# A Helical Minibinder on an HTH DeoR-Type Protein

The binder covered a largely nonpolar surface, edged by charged side chains, on two helices near the target's amino terminus. The target was an HTH deoR-type domain-containing protein from Candidatus Yanofskybacteria.

Target sequence: MSVFADSLLSLSKVLARLSDQFYVSKLDEKIKRYIDIQISVLADSGKNNSLIHILNELIDCLDFIEHDQADIKEEILNAKKYILQLKVDVYRSNNPKNTKTTSRPSTRSANTELFKGNKGKILDFIKKNRNVRSKDVVDEFNLLPKRTVIRNLKELLSAGLISKMNENRAVFYSSRPD

Starting binder, 65 residues: QSLYEEMSRLLLAAVRAFARGEREGLEEEEIAEAFRIFVSAVESGSPEMRENYRRFREEIERLRQ

This is the structural model for those sequences.
Amino acid sequence: MSVFADSLLSLSKVLARLSDQFYVSKLDEKIKRYIDIQISVLADSGKNNSLIHILNELIDCLDFIEHDQADIKEEILNAKKYILQLKVDVYRSNNPKNTKTTSRPSTRSANTELFKGNKGKILDFIKKNRNVRSKDVVDEFNLLPKRTVIRNLKELLSAGLISKMNENRAVFYSSRPD
Amino acid sequence: QSLYEEMSRLLLAAVRAFARGEREGLEEEEIAEAFRIFVSAVESGSPEMRENYRRFREEIERLRQ
Repeated sequence: MSVFADSLLSLSKVLARLSDQFYVSKLDEKIKRYIDIQISVLADSGKNNSLIHILNELIDCLDFIEHDQADIKEEILNAKKYILQLKVDVYRSNNPKNTKTTSRPSTRSANTELFKGNKGKILDFIKKNRNVRSKDVVDEFNLLPKRTVIRNLKELLSAGLISKMNENRAVFYSSRPD
Repeated sequence: QSLYEEMSRLLLAAVRAFARGEREGLEEEEIAEAFRIFVSAVESGSPEMRENYRRFREEIERLRQ
């Protein structure tokens, strides 16, 4: 069936469970942009970069909501599942040389491709250390601009290679092996 | 005026309507299935897209009453 449709239905369930009007407004705004971009991509396939960007923004928004409202974790995980599937589908459409006869092993190949450079070093640090904060990562990689470290963390989160956890009103990162 | 702009508005209205129904404890599986069919038709560029759009729009307007 449609992953786009299921993403919208799952996001509506998150939206229904939000207790803080600030997050209702923020998530509603990102859903609007997400819909506009998806429809634009259907009209003009050259806008796939905008789609990846808004999918990452949705994941970031859901992570902030999960931090502040832990009681809707299942709804958030379900929405993130469809959003991550959409990202995989976009990457597959950008790499048509891949055969589609077996669709399951590609996740590990994507992890291998992300080991290059500073992003790979940050992933290794998170794998080595359980439940690290962004401050811990910034301190370990203090020769990089803070902005670069935070961007790499967001990219690792968006790729599904790490996950956020909320503990004592602090956000922690941990590795997420497939 | 563009069909794509109307589709975007309809999809957003549907998301908001589903959220409202979920808060009220309504089970709207028939409308959710119609929504899935409509979005699939939009994604495929189906010749039936205008008819599915009109049918789904009527269902959303009924839900919002």

All structures and substitution effects were inferred by computation, not measured. Each mutant was compared with the baseline, the best design up to that point.

## The nonpolar face and its edges

The first mutant changed binder valine 15 to tyrosine, valine 39 to isoleucine and glutamate 43 to methionine, for a predicted gain. Tyr15 gave up target Ser12 but reached Leu15 and Ile35 and hydrogen-bonded to Asp28. Ile39 added target Leu8, while Met43 traded a hydrogen bond to target Ser2 for packing against Leu42. Broader nonpolar contact may have helped. All three substitutions entered the baseline.

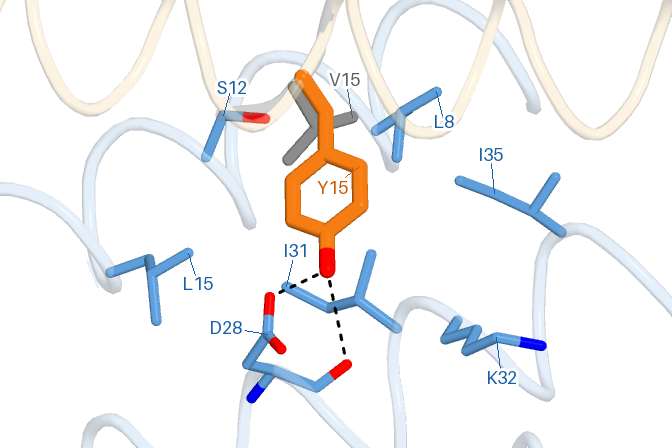
Binder valine 15 to tyrosine near target Leu15, Asp28 and Ile35, with the old side chain gray, the new one orange and target residues blue. The close-ups each come from a single predicted structure, whose polar contacts are dashed; a bond that most other predictions lack is treated as absent in the text.

Changing glutamate 22 to leucine and arginine 36 to tyrosine was predicted to stabilize the complex. Leu22 touched target Ala16 as well as Lys13, which formed a new salt bridge with binder Glu28. Tyr36 replaced a salt bridge to target Asp6 with a hydrogen bond and added packing on Ala5. Both substitutions were carried forward.

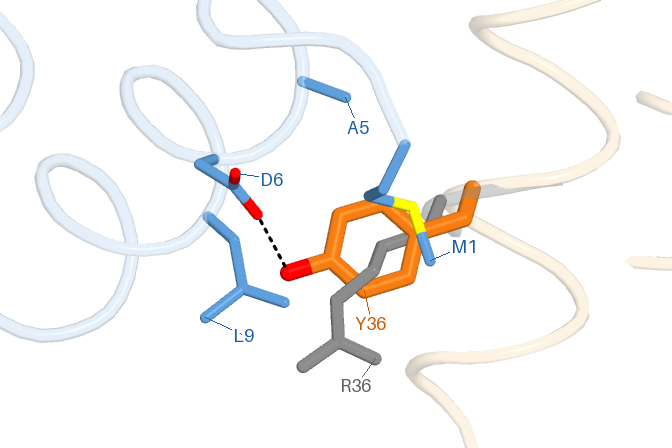
Arginine 36 to tyrosine beside target Met1, Ala5, Asp6 and Leu9.

Tyrosine 4 to alanine with serine 8 to lysine left predicted binding about unchanged. Ala4 only grazed target Ile39, where the ring had rested. Lys8 lost serine's hydrogen bond to target Asp36 but lay against Asp36 and Ile39, perhaps compensating. The baseline stood.

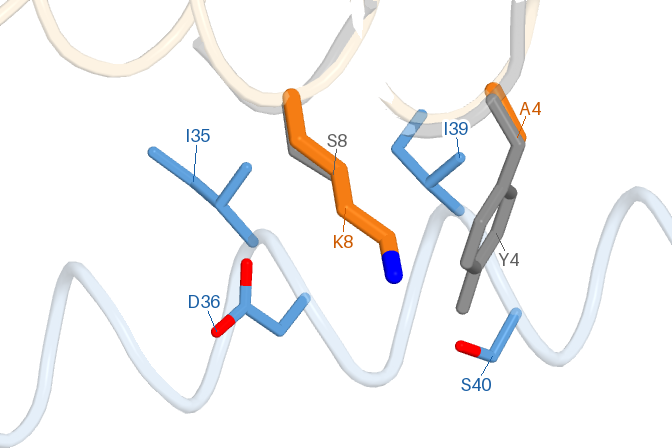
Serine 8 to lysine and tyrosine 4 to alanine near target Asp36 and Ile39.

## Helix 2 and the end of helix 1

Phenylalanine 35 to aspartate with valine 42 to methionine caused a large predicted loss. The binder could no longer be placed reliably. Phe35 had covered target Leu8 and Leu9, whereas Val42 had hardly met target Ile39. Burying a charge against leucines was the likelier cause, though neither substitution was tested alone.

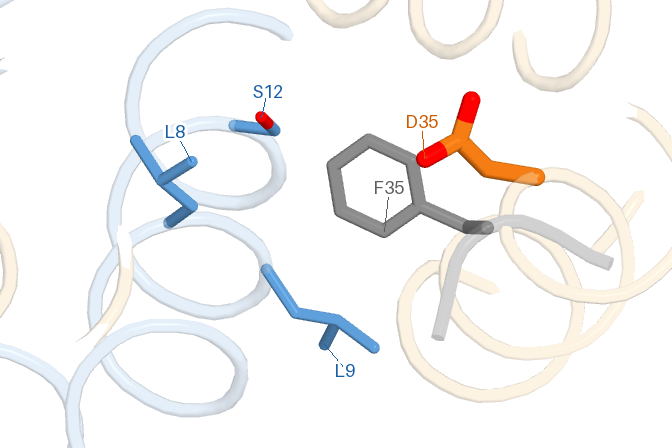
Phenylalanine 35 to aspartate, overlaid on the earlier pose, beside target Leu8, Leu9 and Ser12.

Alanine 19 to serine and tyrosine 36 to histidine were together predicted to be neutral. Ser19 added hydrogen bonds to the target backbone at Ser12 and Ala16. The smaller ring of His36 lost target Met1 and Leu9 but still hydrogen-bonded to Asp6. Neither was retained.

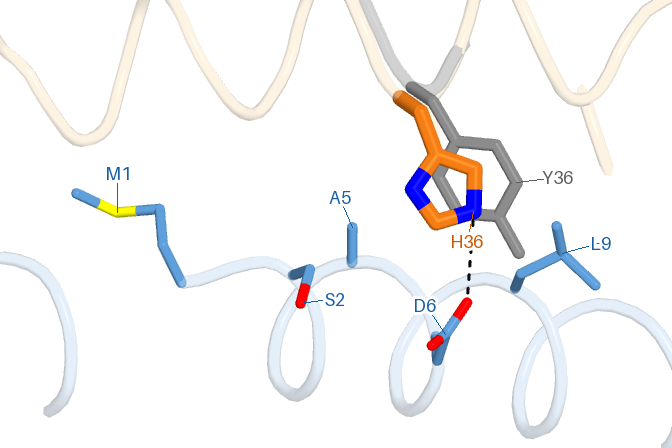
Tyrosine 36 to histidine near target Met1, Ala5, Asp6 and Leu9.

Alanine 19 to phenylalanine with arginine 23 to alanine also made little predicted difference. Phe19 met the same target residues as alanine, Ser12 and Leu15. Ala23 lost arginine's hydrogen bonds to the target backbone at Leu15, Ala16 and Leu18, suggesting that these were dispensable or offset by the added ring.

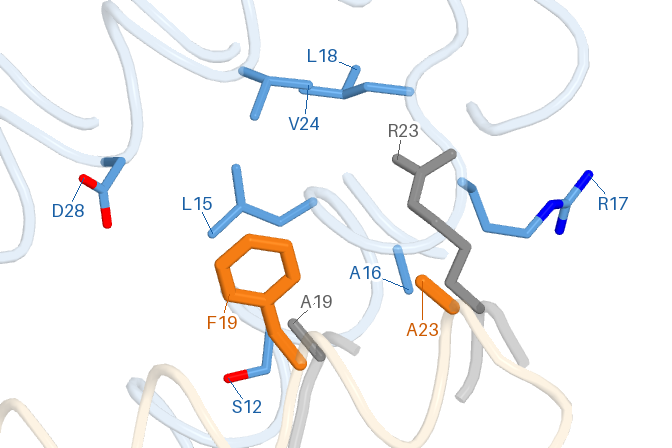
Alanine 19 to phenylalanine and arginine 23 to alanine near target Ser12, Leu15, Ala16 and Leu18.

Reverting tyrosine 36 to arginine and methionine 43 to glutamate produced no clear predicted change, and the baseline stayed. The salt bridge to target Asp6 and the hydrogen bond to Ser2 returned. By inference, the earlier gains owed more to their other substitutions.

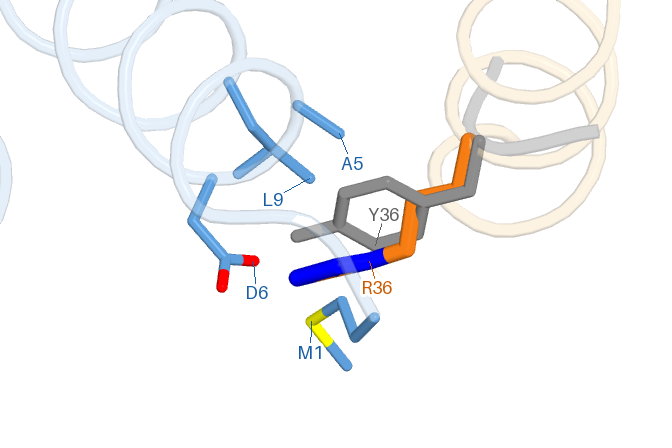
Tyrosine 36 to arginine beside target Met1, Asp6 and Leu9.

## Helix 1 and its neighbors

Tyrosine 4 to glutamate with tyrosine 15 to valine gave a predicted gain and became the baseline. Glu4 kept target Ile39 and added Ala43. Val15 surrendered the hydrogen bonds to target Asp28 and settled against Leu8 and Ser12, while binder Leu12 reached target Ile35 and binder Ala19 reached target Ala16. The smaller side chain may have let the helix seat better, although Glu4 could also have contributed.

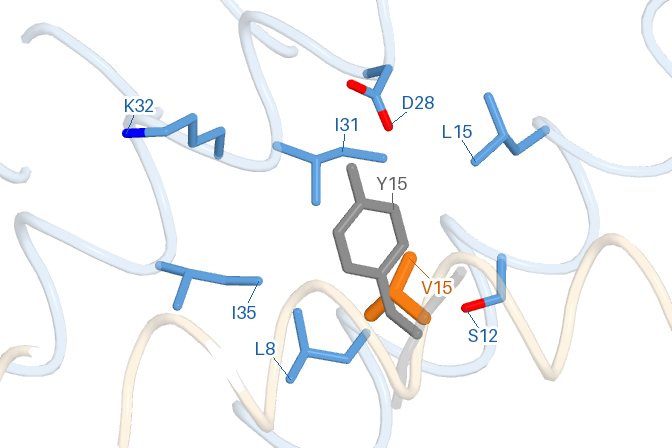
Tyrosine 15 to valine among target Leu8, Ser12, Asp28 and Ile31.

Leucine 12 to phenylalanine with valine 15 to glycine was predicted to destabilize the complex. Phe12 kept target Lys32 and Ile35 and added Asp28, but Gly15 lost target Leu8 and only brushed Ser12. Glycine probably left a gap, and it also tends to weaken helices.

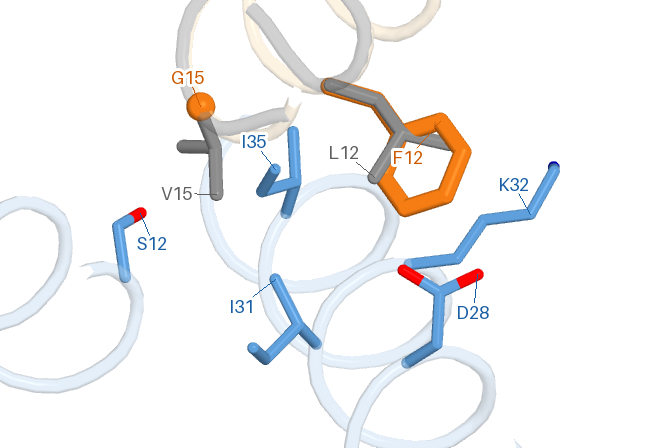
Leucine 12 to phenylalanine and valine 15 to glycine near target Ser12, Lys32 and Ile35, with the old binder overlaid on the new pose.

Predicted binding held steady with glutamate 28 to serine and isoleucine 39 to methionine. Ser28 abandoned the salt bridge to target Lys13, which thus seemed nonessential. Met39, also nonpolar, covered target Phe4, Ala5 and Leu8 as isoleucine had.

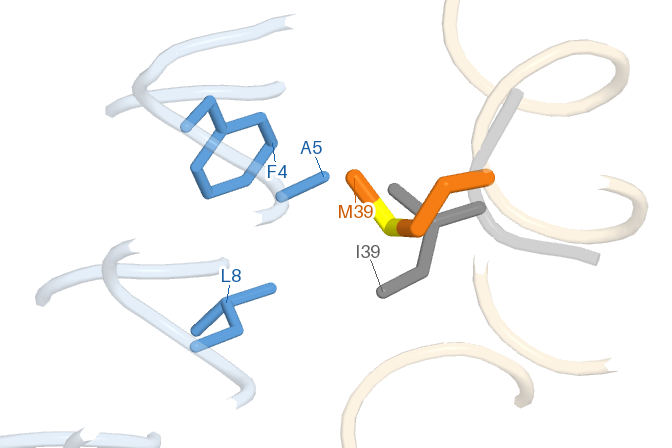
Isoleucine 39 to methionine against target Phe4, Ala5 and Leu8.

A predicted loss followed valine 15 to methionine with arginine 16 to methionine. Met15 kept target Leu8 and reached Leu11 and Ile31, while Met16 exchanged the salt bridge with target Asp28 for contact with Leu15. The missing charge pair, crowding at position 15, or both could have been responsible.

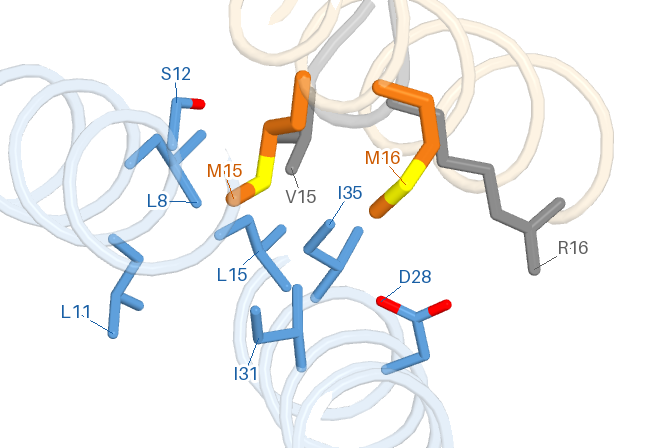
Valine 15 to methionine and arginine 16 to methionine near target Leu8, Leu11, Leu15, Asp28 and Ile31.

Phenylalanine 18 to methionine with leucine 22 to methionine had little predicted effect. Met18 preserved contact with target Leu9 and Ser12, and Met22 kept target Lys13 while shifting from Ala16 to Ser12. Nonpolar bulk apparently sufficed without a ring.

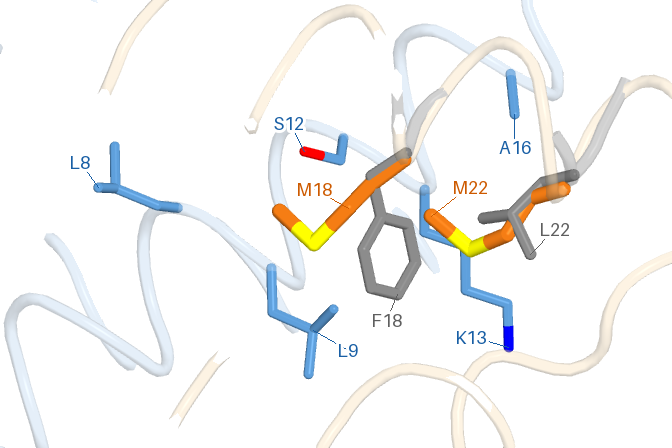
Leucine 22 to methionine and phenylalanine 18 to methionine beside target Leu9, Ser12, Lys13 and Ala16.

Serine 8 to leucine with alanine 32 to lysine was likewise neutral in the prediction. Leu8 replaced the hydrogen bond to target Asp36 with packing on Lys32, Ile35 and Asp36, and Lys32 of the binder leaned on target Leu9. The extra contact did not displace the baseline.

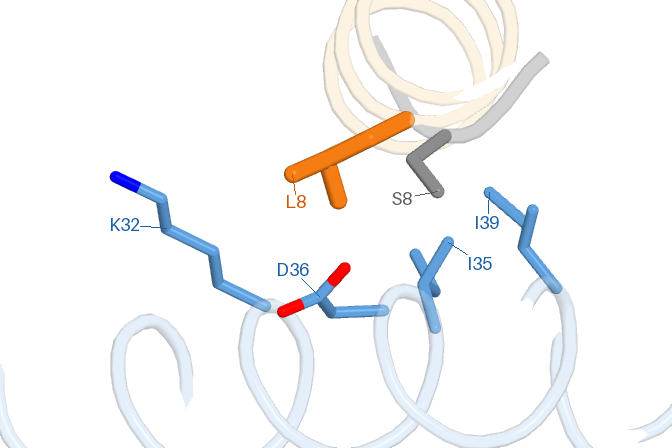
Serine 8 to leucine near target Lys32, Ile35 and Asp36.

## Helix 2 against the target's amino terminus

Tyrosine 36 to leucine, isoleucine 39 to valine and methionine 43 to glutamate brought neither a predicted gain nor a loss. Leu36 kept target Ala5 and Leu9 without bonding to Asp6. Val39 preserved isoleucine's partners, and Glu43 lost target Leu42 but stayed on Phe4 and hydrogen-bonded to Ser2.

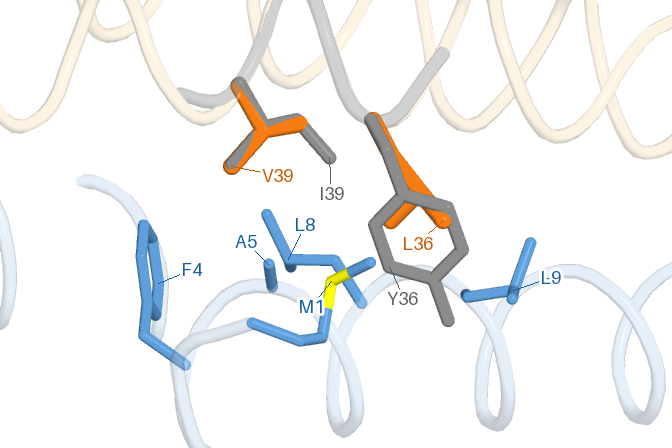
Tyrosine 36 to leucine and isoleucine 39 to valine near target Phe4, Ala5, Leu8 and Leu9, with the old binder overlaid on the new pose.

Phenylalanine 35 to tryptophan with tyrosine 36 to methionine was predicted to destabilize the complex. Trp35 still met target Leu8 and Leu9, but Met36 only skimmed target Met1 and Ala5. Binder Ile39 also lost target Phe4, and binder Met43 lost target Leu42. Since position 36 had accepted varied side chains, the larger ring may have pushed helix 2 away.

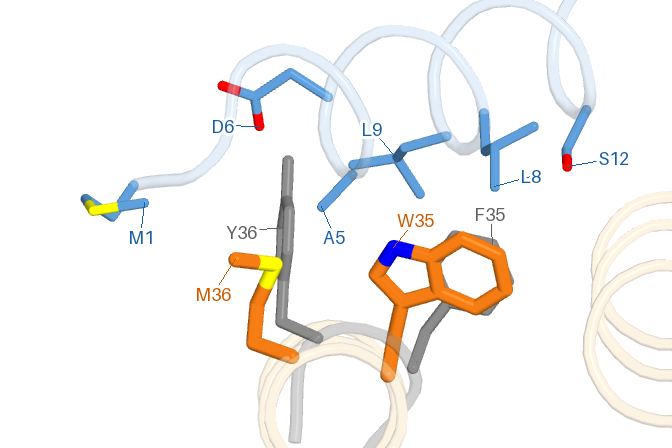
Phenylalanine 35 to tryptophan and tyrosine 36 to methionine near target Ala5, Asp6, Leu8 and Leu9.

Isoleucine 39 to valine with methionine 43 to asparagine gave a large predicted loss. Val39 lost target Leu8, and Asn43 left target Phe4 and Leu42 for Met1. Valine had been tolerated alongside Glu43, so suspicion fell on asparagine, perhaps too short and polar to cover target Phe4 as methionine and glutamate did.

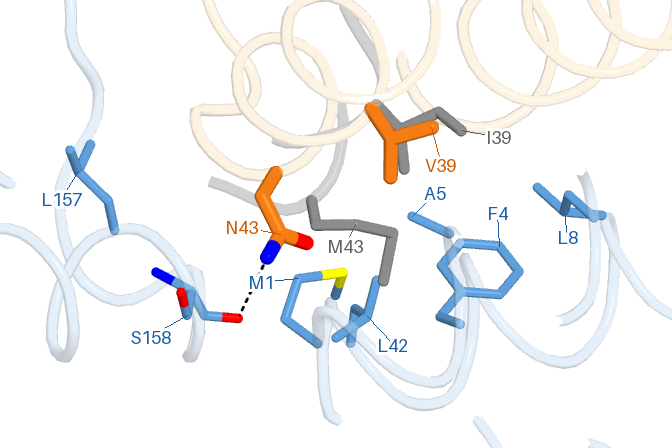
Isoleucine 39 to valine and methionine 43 to asparagine near target Met1, Phe4, Leu8 and Leu42, with the old binder overlaid on the new pose.

Tyrosine 36 to arginine with alanine 41 to serine left predicted stability much the same. Arg36 lost target Ala5, kept Leu9 and formed a salt bridge with Asp6, apparently an even exchange. Position 41 made no lasting target contact with either side chain.

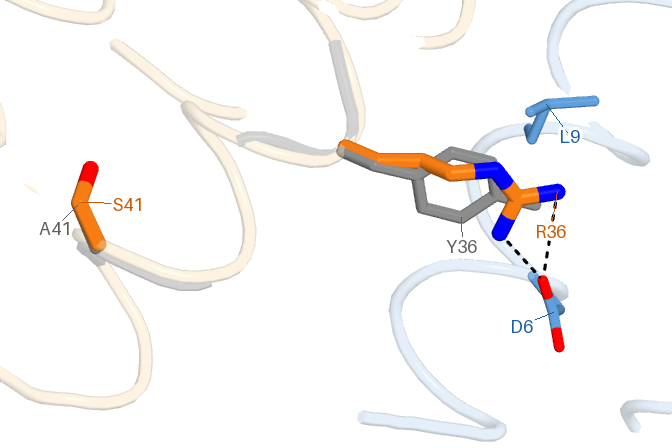
Tyrosine 36 to arginine beside target Asp6 and Leu9, with alanine 41 to serine and the old binder overlaid on the new pose.

## The interface as a whole

The best design was the mutant that introduced Glu4 and restored Val15. It also carried Leu22, Tyr36, Ile39 and Met43, and showed a large predicted gain over the start, with a confidently modelled interface.

Final sequence: QSLEEEMSRLLLAAVRAFARGLREGLEEEEIAEAFYIFISAVMSGSPEMRENYRRFREEIERLRQ

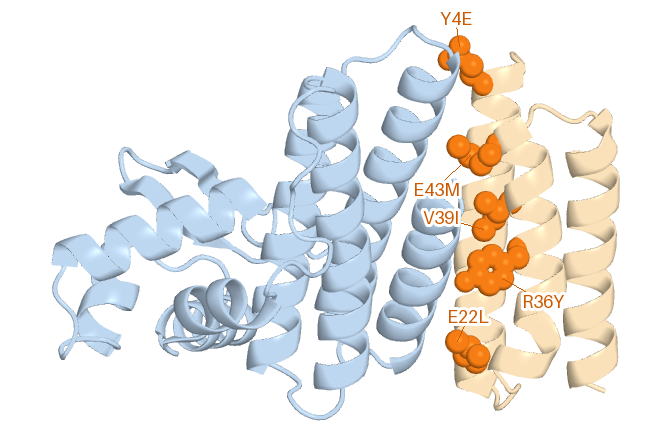
The final complex, with the target pale blue, the binder pale orange and side chains that differ from the start as orange spheres.

The predictions favored nonpolar cover over target Phe4, Leu8 and Leu9. On the binder, this meant phenylalanine at 35, a medium aliphatic residue at 39, a side chain at 43 long enough to reach target Phe4, compact valine at 15 and nonpolar bulk at 18 and 22. Binder Met7 and Leu11, both against target Ile39, were never varied. At the edges, they favored keeping binder Arg16 opposite target Asp28, while positions 8, 19, 28 and 36 accepted varied chemistry.

The substitutions to avoid, each judged in a double mutant, were aspartate or tryptophan at 35, asparagine at 43, glycine at 15 beside Phe12, and methionines at 15 and 16 together.